# Reviewing a nanobody against an archaeal RelE/ParE toxin

The surface this nanobody covers is an N-terminal strand and the neighbouring helices of an archaeal type II toxin-antitoxin system toxin of the RelE/ParE family. It offers backbone hydrogen-bonding groups and a hydrophobic patch bordered by charged side chains.

Target sequence: MTFTVTLASQPRKFIKKLSEPNLARVFKKLDALSSNPLPKGAKIVEGRREKTYRVRAGDIRILYTVFWEEKVVLISIIDRRPTAYR

Starting nanobody: QVQLVESGGGSVQAGGSLRLSCAASGSVSSIKTVGWFRQAPGKEREGVAALITYTGSTYYANSVKGRFTVSLDNAKNTVYLQMNSLKPEDTALYYCAAADEYLFGLASYRQYAYWGQGTQVTVSA

In silico complex, binder last:
């Protein structure tokens, strides 16, 4: 089953700021979502109006919604979490 | 503005091979995704293969996996579609398309901004 992964405005802007290693990690995750939108480690994000899933690429989180009939994965947020200490 | 020109179409017997080329010109540095589409008479345009220019990641329709290979020559700004083990069902007008956005997987034709004029591929039994 193959999905199209597309990025909303915030994710498109965010990836422009990523260093090469982090960009590669994010792209690998997005590519994987196009093959399987519910991989191991995907988690439901509570409190969102639309059913939203989250995966991680290192300390970067990727939030997305799946449109099953259209076979589209819409990436709504990509951001970096602060370190656990500090 | 991006211009795309396809070439390499033609007629071949089943089991044969063809290599399609798509030469890009203009603002080629803005291209993030390249796709190959095909349209048979009476059918909707369908995605065949796609490539992310930054990583070289490729995607294929299940009907062509293992037979078709999409590739990019950055020096020539040219994308290729190598079509092996061709079947009559592969007969169609083949289009090269490009997008200014990263499109992971086989995106709808509606998400591609630039289009070539198409090149005919005919596979006889």
């Amino acid at each position: 089953m193959t999905f199209t992964v597309t990025l909303a405005s915030q994710p498109r802007k965010f990836i422009k700021k990523l260093s090469e290693p982090n960009l590669a990690r994010v792209f690998k995750k997005l590519d994987a979502l196009s093959s399987n939108p519910l991989p191991k480690g995907a988690k439901i994000v509570e409190g969102r109006r639309e059913k939203t899933y989250r995966v991680r690429a290192g300390d970067i989180r990727i939030l997305y919604t799946v449109f099953w009939e259209e076979k589209v994965v819409l990436i709504s947020i990509i951001d970096r979490r602060p370190t656990a200490y500090r | 503005q991006v211009q795309l020109v396809e070439s390499g179409g033609g007629s071949v017997q089943a089991g044969g091979s063809l290599r399609l080329s798509c030469a890009a010109s203009g603002s080629v540095s803005s291209i993030k995704t390249v796709g190959w589409f095909r349209q048979a008479p009476g059918k909707e345009r369908e995605g065949v293969a796609a490539l992310i220019t930054y990583t070289g990641s490729t995607y294929y329709a299940n009907s062509v996996k293992g037979r078709f290979t999409v590739s990019l020559d950055n020096a020539k700004n040219t994308v290729y579609l190598q079509m092996n083990s061709l079947k009559p069902e592969d007969t169609a007008l083949y289009y090269c398309a490009a997008a200014d956005e990263y499109l992971f997987g086989l995106a709808s034709y509606r998400q591609y901004a630039y289009w070539g004029q198409g090149t005919q591929v005919t596979v006889s039994a």

All structures and binding effects here are computed estimates that await experimental confirmation. Numbering runs sequentially along each chain and follows no antibody scheme.

At the start, the binder's CDR3 meets the target's strand at Thr4, Val5 and Leu7 and reaches the helical residues Arg12, Ile15, Phe27 and Leu30. CDR2 meets the target's Glu20, Leu23, Phe27 and Asp31. Each step makes one or more swaps in the parent, meaning the best design so far.

## Step 1: G105M + A107T

Once G105M + A107T is made, the binder is predicted to grip the target far more loosely than the parent does. In the parent's CDR3, Gly105 grazes the target's Phe3 and Ser34, while Ala107 rests on its Thr4. The variant has no reliable docked position. Both swaps add bulk and may crowd the strand, but neither can be blamed individually.

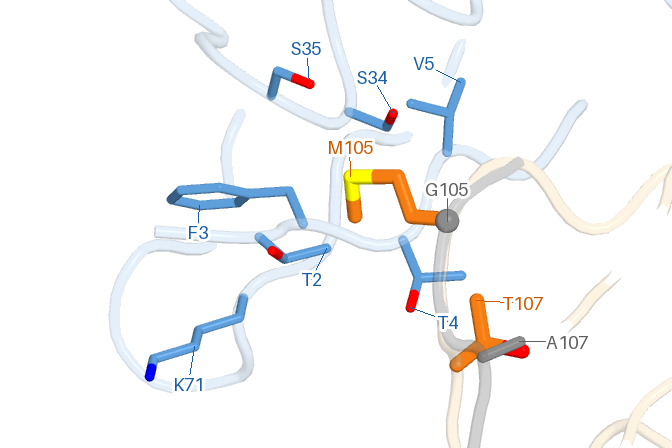
G105M + A107T overlaid on the parent's pose near the target's Phe3, Thr4 and Ser34, with old side chains gray, new ones orange and target residues blue. Here and below, any dashes link polar atoms that lie close in one sampled model; a bond that most other predictions lack is treated as absent in the text.

## Step 2: I52V

Introducing I52V greatly increases the binder's predicted affinity. Ile52 in CDR2 only brushes the target's Phe27, and the shorter valine makes no lasting target contact. The contacts do not explain the gain, though a smaller side chain may let its neighbours settle better. This variant becomes the parent.

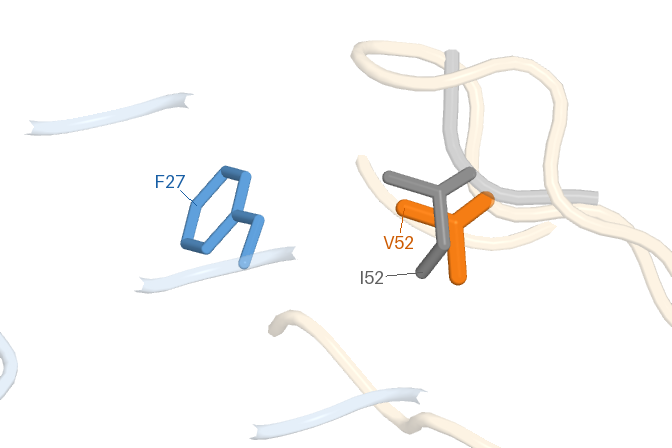
I52V beside the target's Phe27.

## Step 3: Y59V

Carrying Y59V, the binder is severely impaired in predicted binding relative to the parent. Tyr59 in CDR2 lies against the target's Asp31 and hydrogen-bonds to it. Valine has neither the reach nor the hydroxyl, which probably explains why no convincing complex emerges.

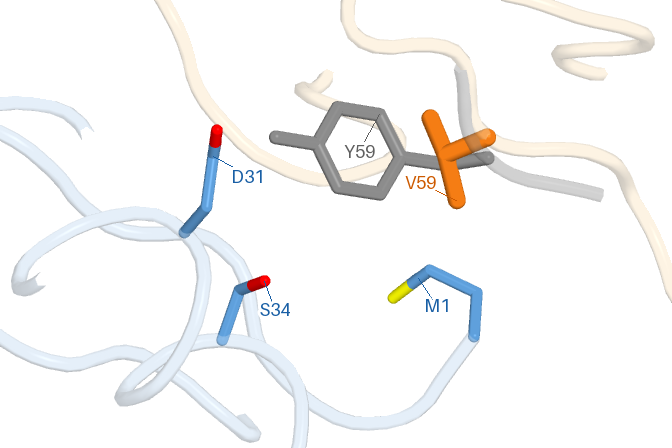
Y59V with the target's Asp31 and Ser34.

## Step 4: K32Q + R110D

For K32Q + R110D, predicted binding is weaker. Neither the binder's position 32 in CDR1 nor its position 110 in CDR3 touches the target consistently, before or after. The pair removes positive charge and adds negative charge, but the contacts leave the loss unexplained. The parent stays.

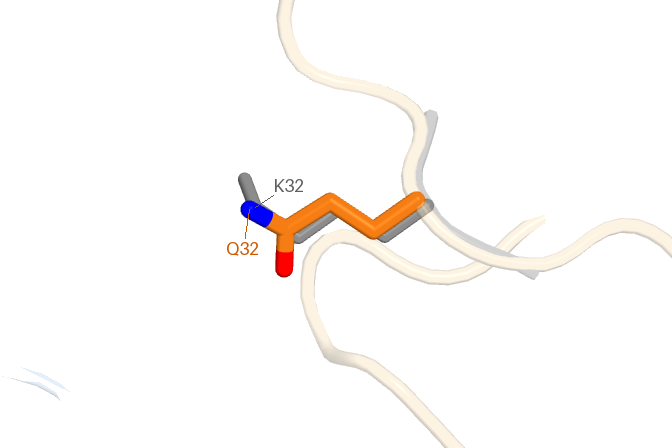
K32Q, with no target residue close enough to draw.

## Step 5: Y54V + G105V

In this model, Y54V + G105V appears to leave the binder much worse at binding. Tyr54 in CDR2 hydrogen-bonds to the target's Glu20 and covers its Leu23 and Phe27, while Gly105 skims the target's Phe3, Thr4 and Ser34. With both valines, the placement becomes uncertain. Lost aromatic packing, crowding at position 105, or both could be responsible.

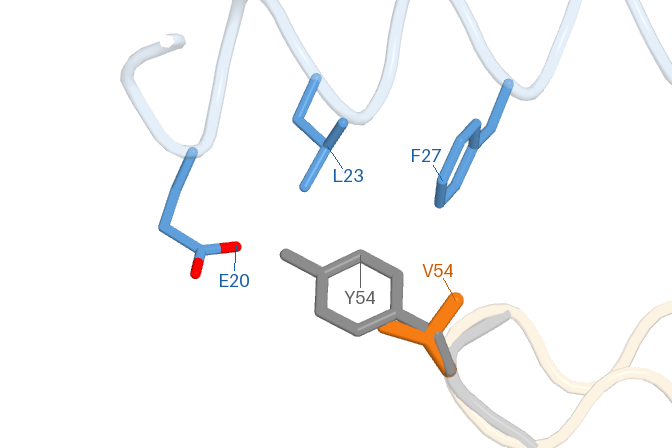
Y54V overlaid on the parent's pose, with the target's Glu20, Leu23 and Phe27.

## Step 6: G105R

With G105R in place, the binder is expected to hold the target far less tightly than the parent does. Glycine's light contact with the target's Phe3, Thr4 and Ser34 gives way to an unresolved binding mode. This swap isolates position 105 and suggests that the loop needs either glycine's small size or its backbone freedom.

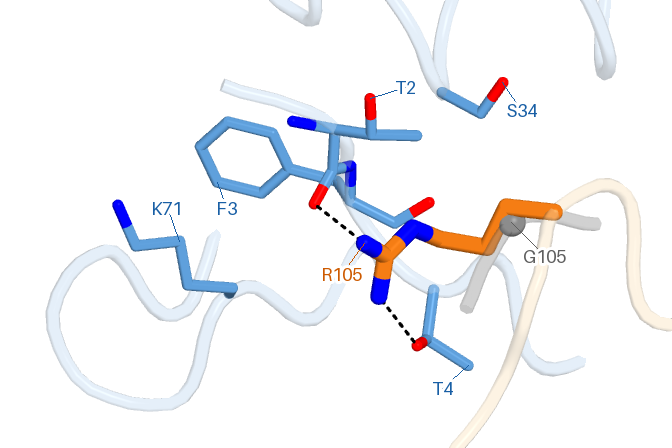
G105R near the target's Phe3, Thr4 and Ser34.

## Step 7: F104I

Introducing F104I sharply lowers predicted affinity. Phe104 in CDR3 forms a backbone-to-backbone hydrogen bond with the target's Val5 and nestles against Val5, Phe27, Leu30 and Asp31, linking strand and helix. The variant does not dock convincingly. Isoleucine keeps the backbone groups and is hydrophobic, so the likely loss is the ring's size and flat shape.

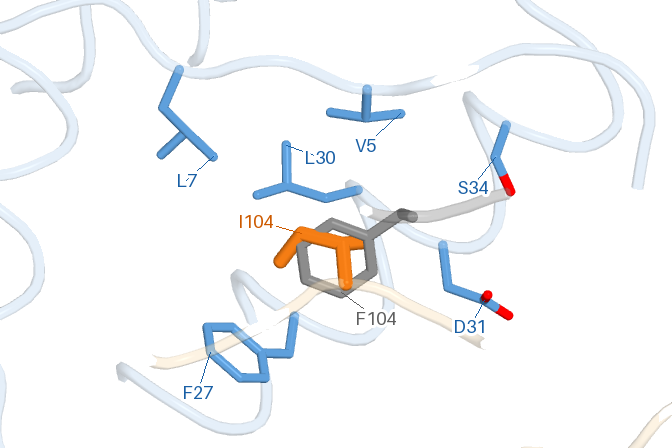
F104I among the target's Val5, Leu7, Phe27, Leu30 and Asp31.

## Step 8: Y59T

With Y59T, the binder's modelled binding falls far below the parent's. No dependable arrangement replaces the one in which Tyr59 bonds to the target's Asp31. Threonine has a hydroxyl, but presumably holds it too close to the backbone to span the gap.

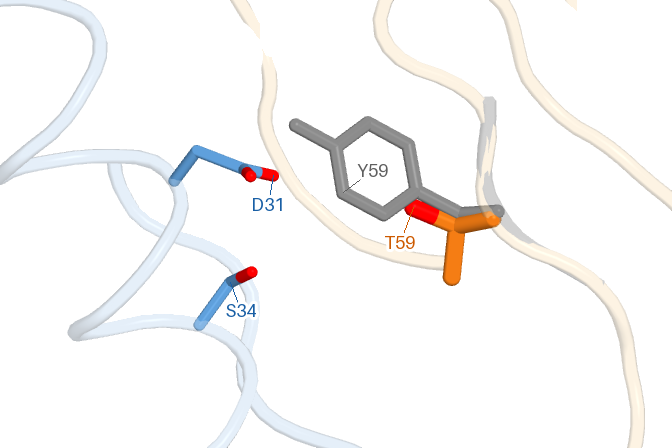
Y59T overlaid on the parent's pose, with the target's Asp31 and Ser34.

## Step 9: Y59I + E101Q

In predicted binding, the Y59I + E101Q variant is badly impaired. Isoleucine cannot reproduce Tyr59's hydrogen bond to the target's Asp31, and neutral glutamine cannot keep the salt bridge between CDR3's Glu101 and the target's Arg12. The complex is poorly defined. The earlier swaps at position 59 suggest that losing tyrosine is enough, so this says little about Glu101.

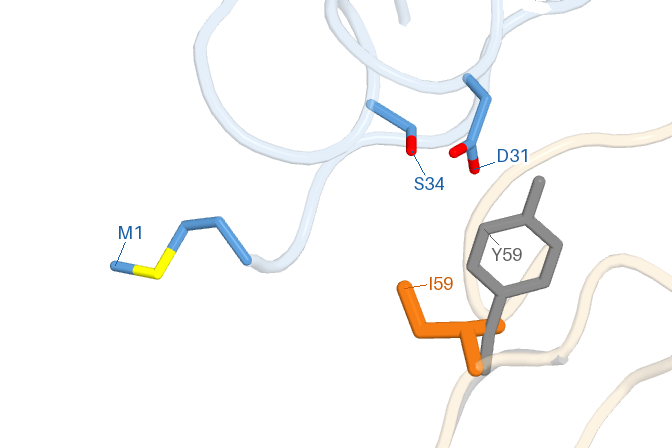
Y59I overlaid on the parent's pose near the target's Asp31 and Ser34.

## Step 10: L103G + F104P

L103G + F104P appears, in the model, to make the binder much poorer at binding. Leu103 in CDR3 lightly touches the target's Thr4, Val5 and Thr6, next to Phe104's backbone bond with Val5. The variant finds no clear seat. Proline removes both the ring and the backbone NH, and glycine may loosen the loop, but their effects cannot be separated.

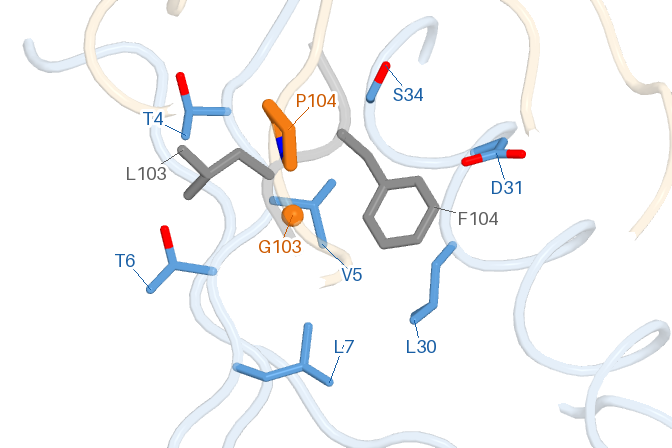
L103G + F104P by the target's Thr4, Val5, Thr6 and Leu30.

## Step 11: Y54F + F104L

Once Y54F + F104L is made, the predicted grip is far looser than the parent's, and the binder's position is unsettled. Phenylalanine at 54 lacks the hydroxyl that can bond to the target's Glu20. Leucine at 104 offers less surface to the target's Val5, Phe27 and Leu30. The result echoes F104I, although either swap could contribute.

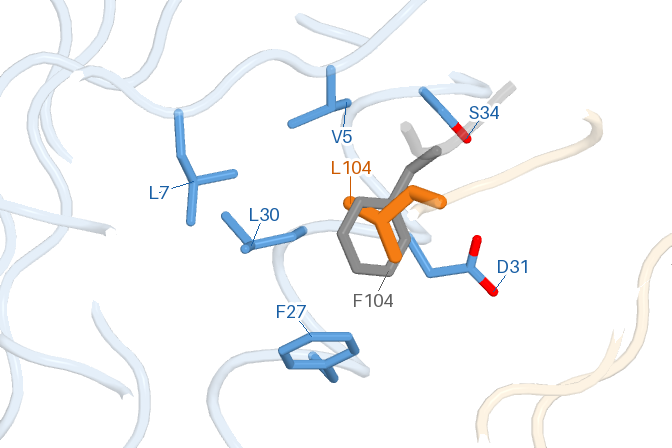
F104L facing the target's Val5, Phe27, Leu30 and Asp31.

## Step 12: L103F

Introducing L103F raises the binder's computed affinity. Like leucine, phenylalanine only grazes the target's Thr4, Val5 and Thr6, and the binder's Ala107 stops packing against Thr4. A broad ring may suit the strand's surface, but the contacts show no clear cause for the gain. L103F joins I52V in the parent.

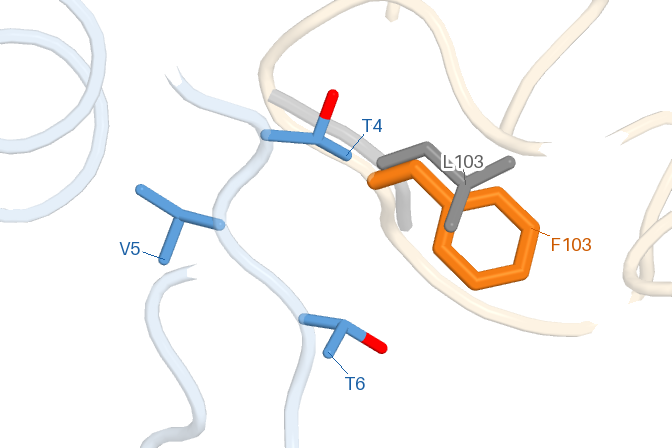
L103F alongside the target's Thr4, Val5 and Thr6.

## Step 13: Y102R + G105S

Carrying Y102R + G105S, the binder is predicted to bind far worse than the parent. Tyr102 in CDR3 sits against the target's Ile15 and Phe27, and Gly105 brushes its Phe3 and Thr4. The variant lacks a trustworthy fit. Arginine would bring charge to a hydrophobic patch, and serine alters a position that already appears sensitive, so neither is singled out.

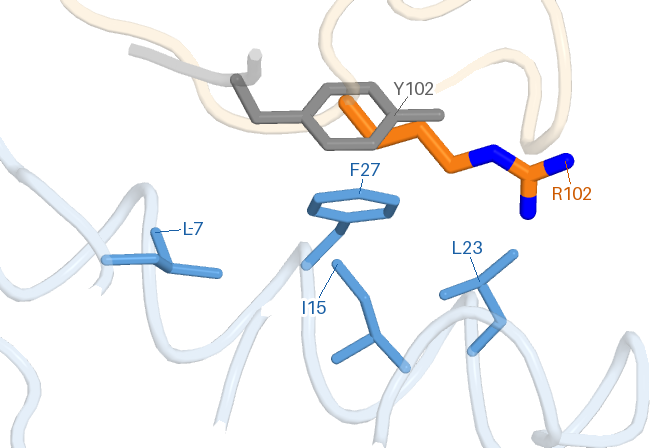
Y102R near the target's Leu7, Ile15, Leu23 and Phe27.

## Step 14: A99V + E101R

For A99V + E101R, modelled binding is improved. Position 99 in CDR3 makes no persistent target contact as alanine or valine. At 101, the packing and salt bridge with the target's Arg12 give way to two positive charges close together, normally a penalty. However, the binder's Tyr102 gains a backbone hydrogen bond to the target's Thr6, and its Phe103 now packs against Thr4.

CDR3 may be settling more closely on the strand, outweighing the repulsion. Neither swap is tested alone, and both pass into the parent.

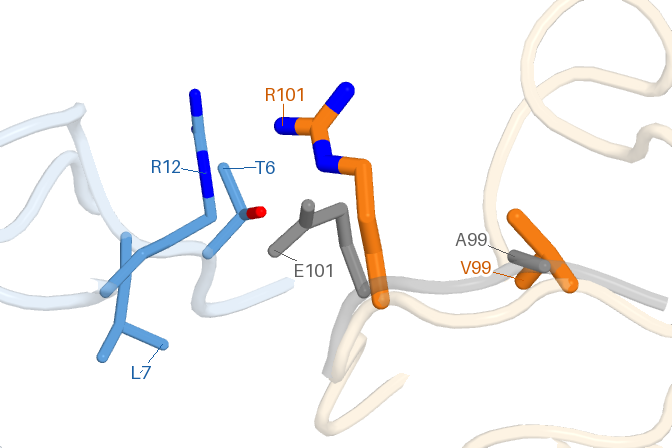
A99V + E101R near the target's Thr6, Leu7 and Arg12.

## Step 15: Y59L

In this model, Y59L leaves the binder much worse at binding. Leucine cannot replace Tyr59's hydrogen bond to the target's Asp31, and the docking is unreliable. A longer hydrophobic side chain seems no more suitable here than valine.

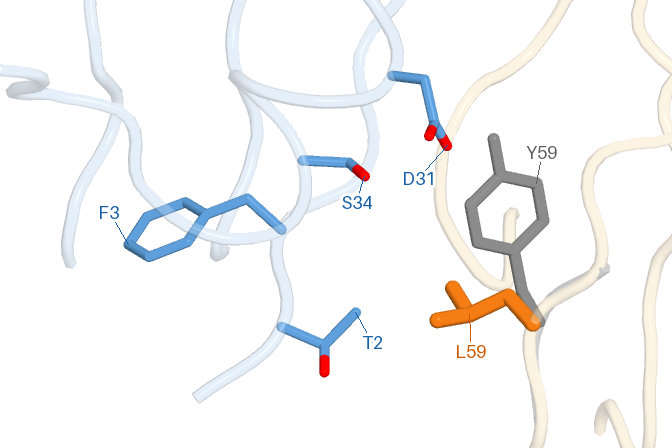
Y59L overlaid on the parent's pose, with the target's Asp31 and Ser34.

## Step 16: Y59D

With Y59D made, the binder is expected to grip far more weakly than the parent. Tyr59's hydrogen bond donor is replaced by a short carboxylate facing the target's acidic Asp31, and no credible complex results. Repulsion may contribute, but every replacement tried here lacks tyrosine's ring and its far-reaching hydroxyl.

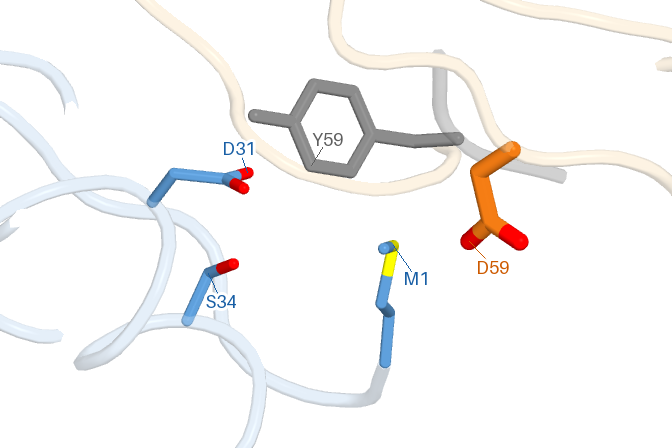
Y59D near the target's Asp31 and Ser34.

## The best design

The best design comes from step 14 and carries I52V + A99V + E101R + L103F. It is predicted to bind far better than the starting nanobody, with a confidently modelled interface.

Final nanobody: QVQLVESGGGSVQAGGSLRLSCAASGSVSSIKTVGWFRQAPGKEREGVAALVTYTGSTYYANSVKGRFTVSLDNAKNTVYLQMNSLKPEDTALYYCAAVDRYFFGLASYRQYAYWGQGTQVTVSA

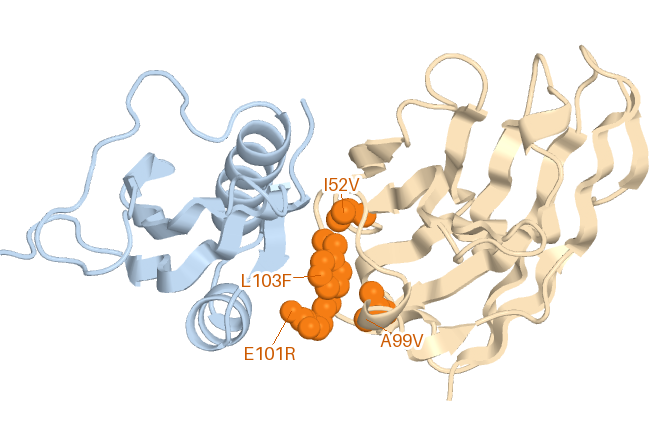
The final complex, with the target pale blue, the binder pale orange and side chains that differ from the start shown as orange spheres.

## What this target wants

The predictions favor a CDR3 that hydrogen-bonds along the target's strand, using the backbones of the binder's Leu106, Phe104 and Tyr102 to reach Thr4, Val5 and Thr6 respectively. Phenylalanine is preferred over leucine at binder position 103, where it finally packs on those two threonines.

The target's hydrophobic patch appears to suit aromatic rings. The binder's Phe104 covers Val5, Phe27 and Leu30, its Tyr102 covers Ile15 and Phe27, and its Tyr54 covers Leu23 and Phe27, with Thr55 alongside. The evidence is firmest for Phe104, since the two tyrosines change only in pairs of swaps. At the target's Asp31, the predictions favor the long hydrogen bond donor of the binder's Tyr59.

Elsewhere in the binder, they favor valine over isoleucine at 52, glycine at 105, and Val99 with Arg101 as a pair, so the salt bridge to the target's Arg12 appears dispensable. They disfavor short or aliphatic residues at 59, non-aromatic replacements at 104, added bulk at 105, and the K32Q + R110D combination.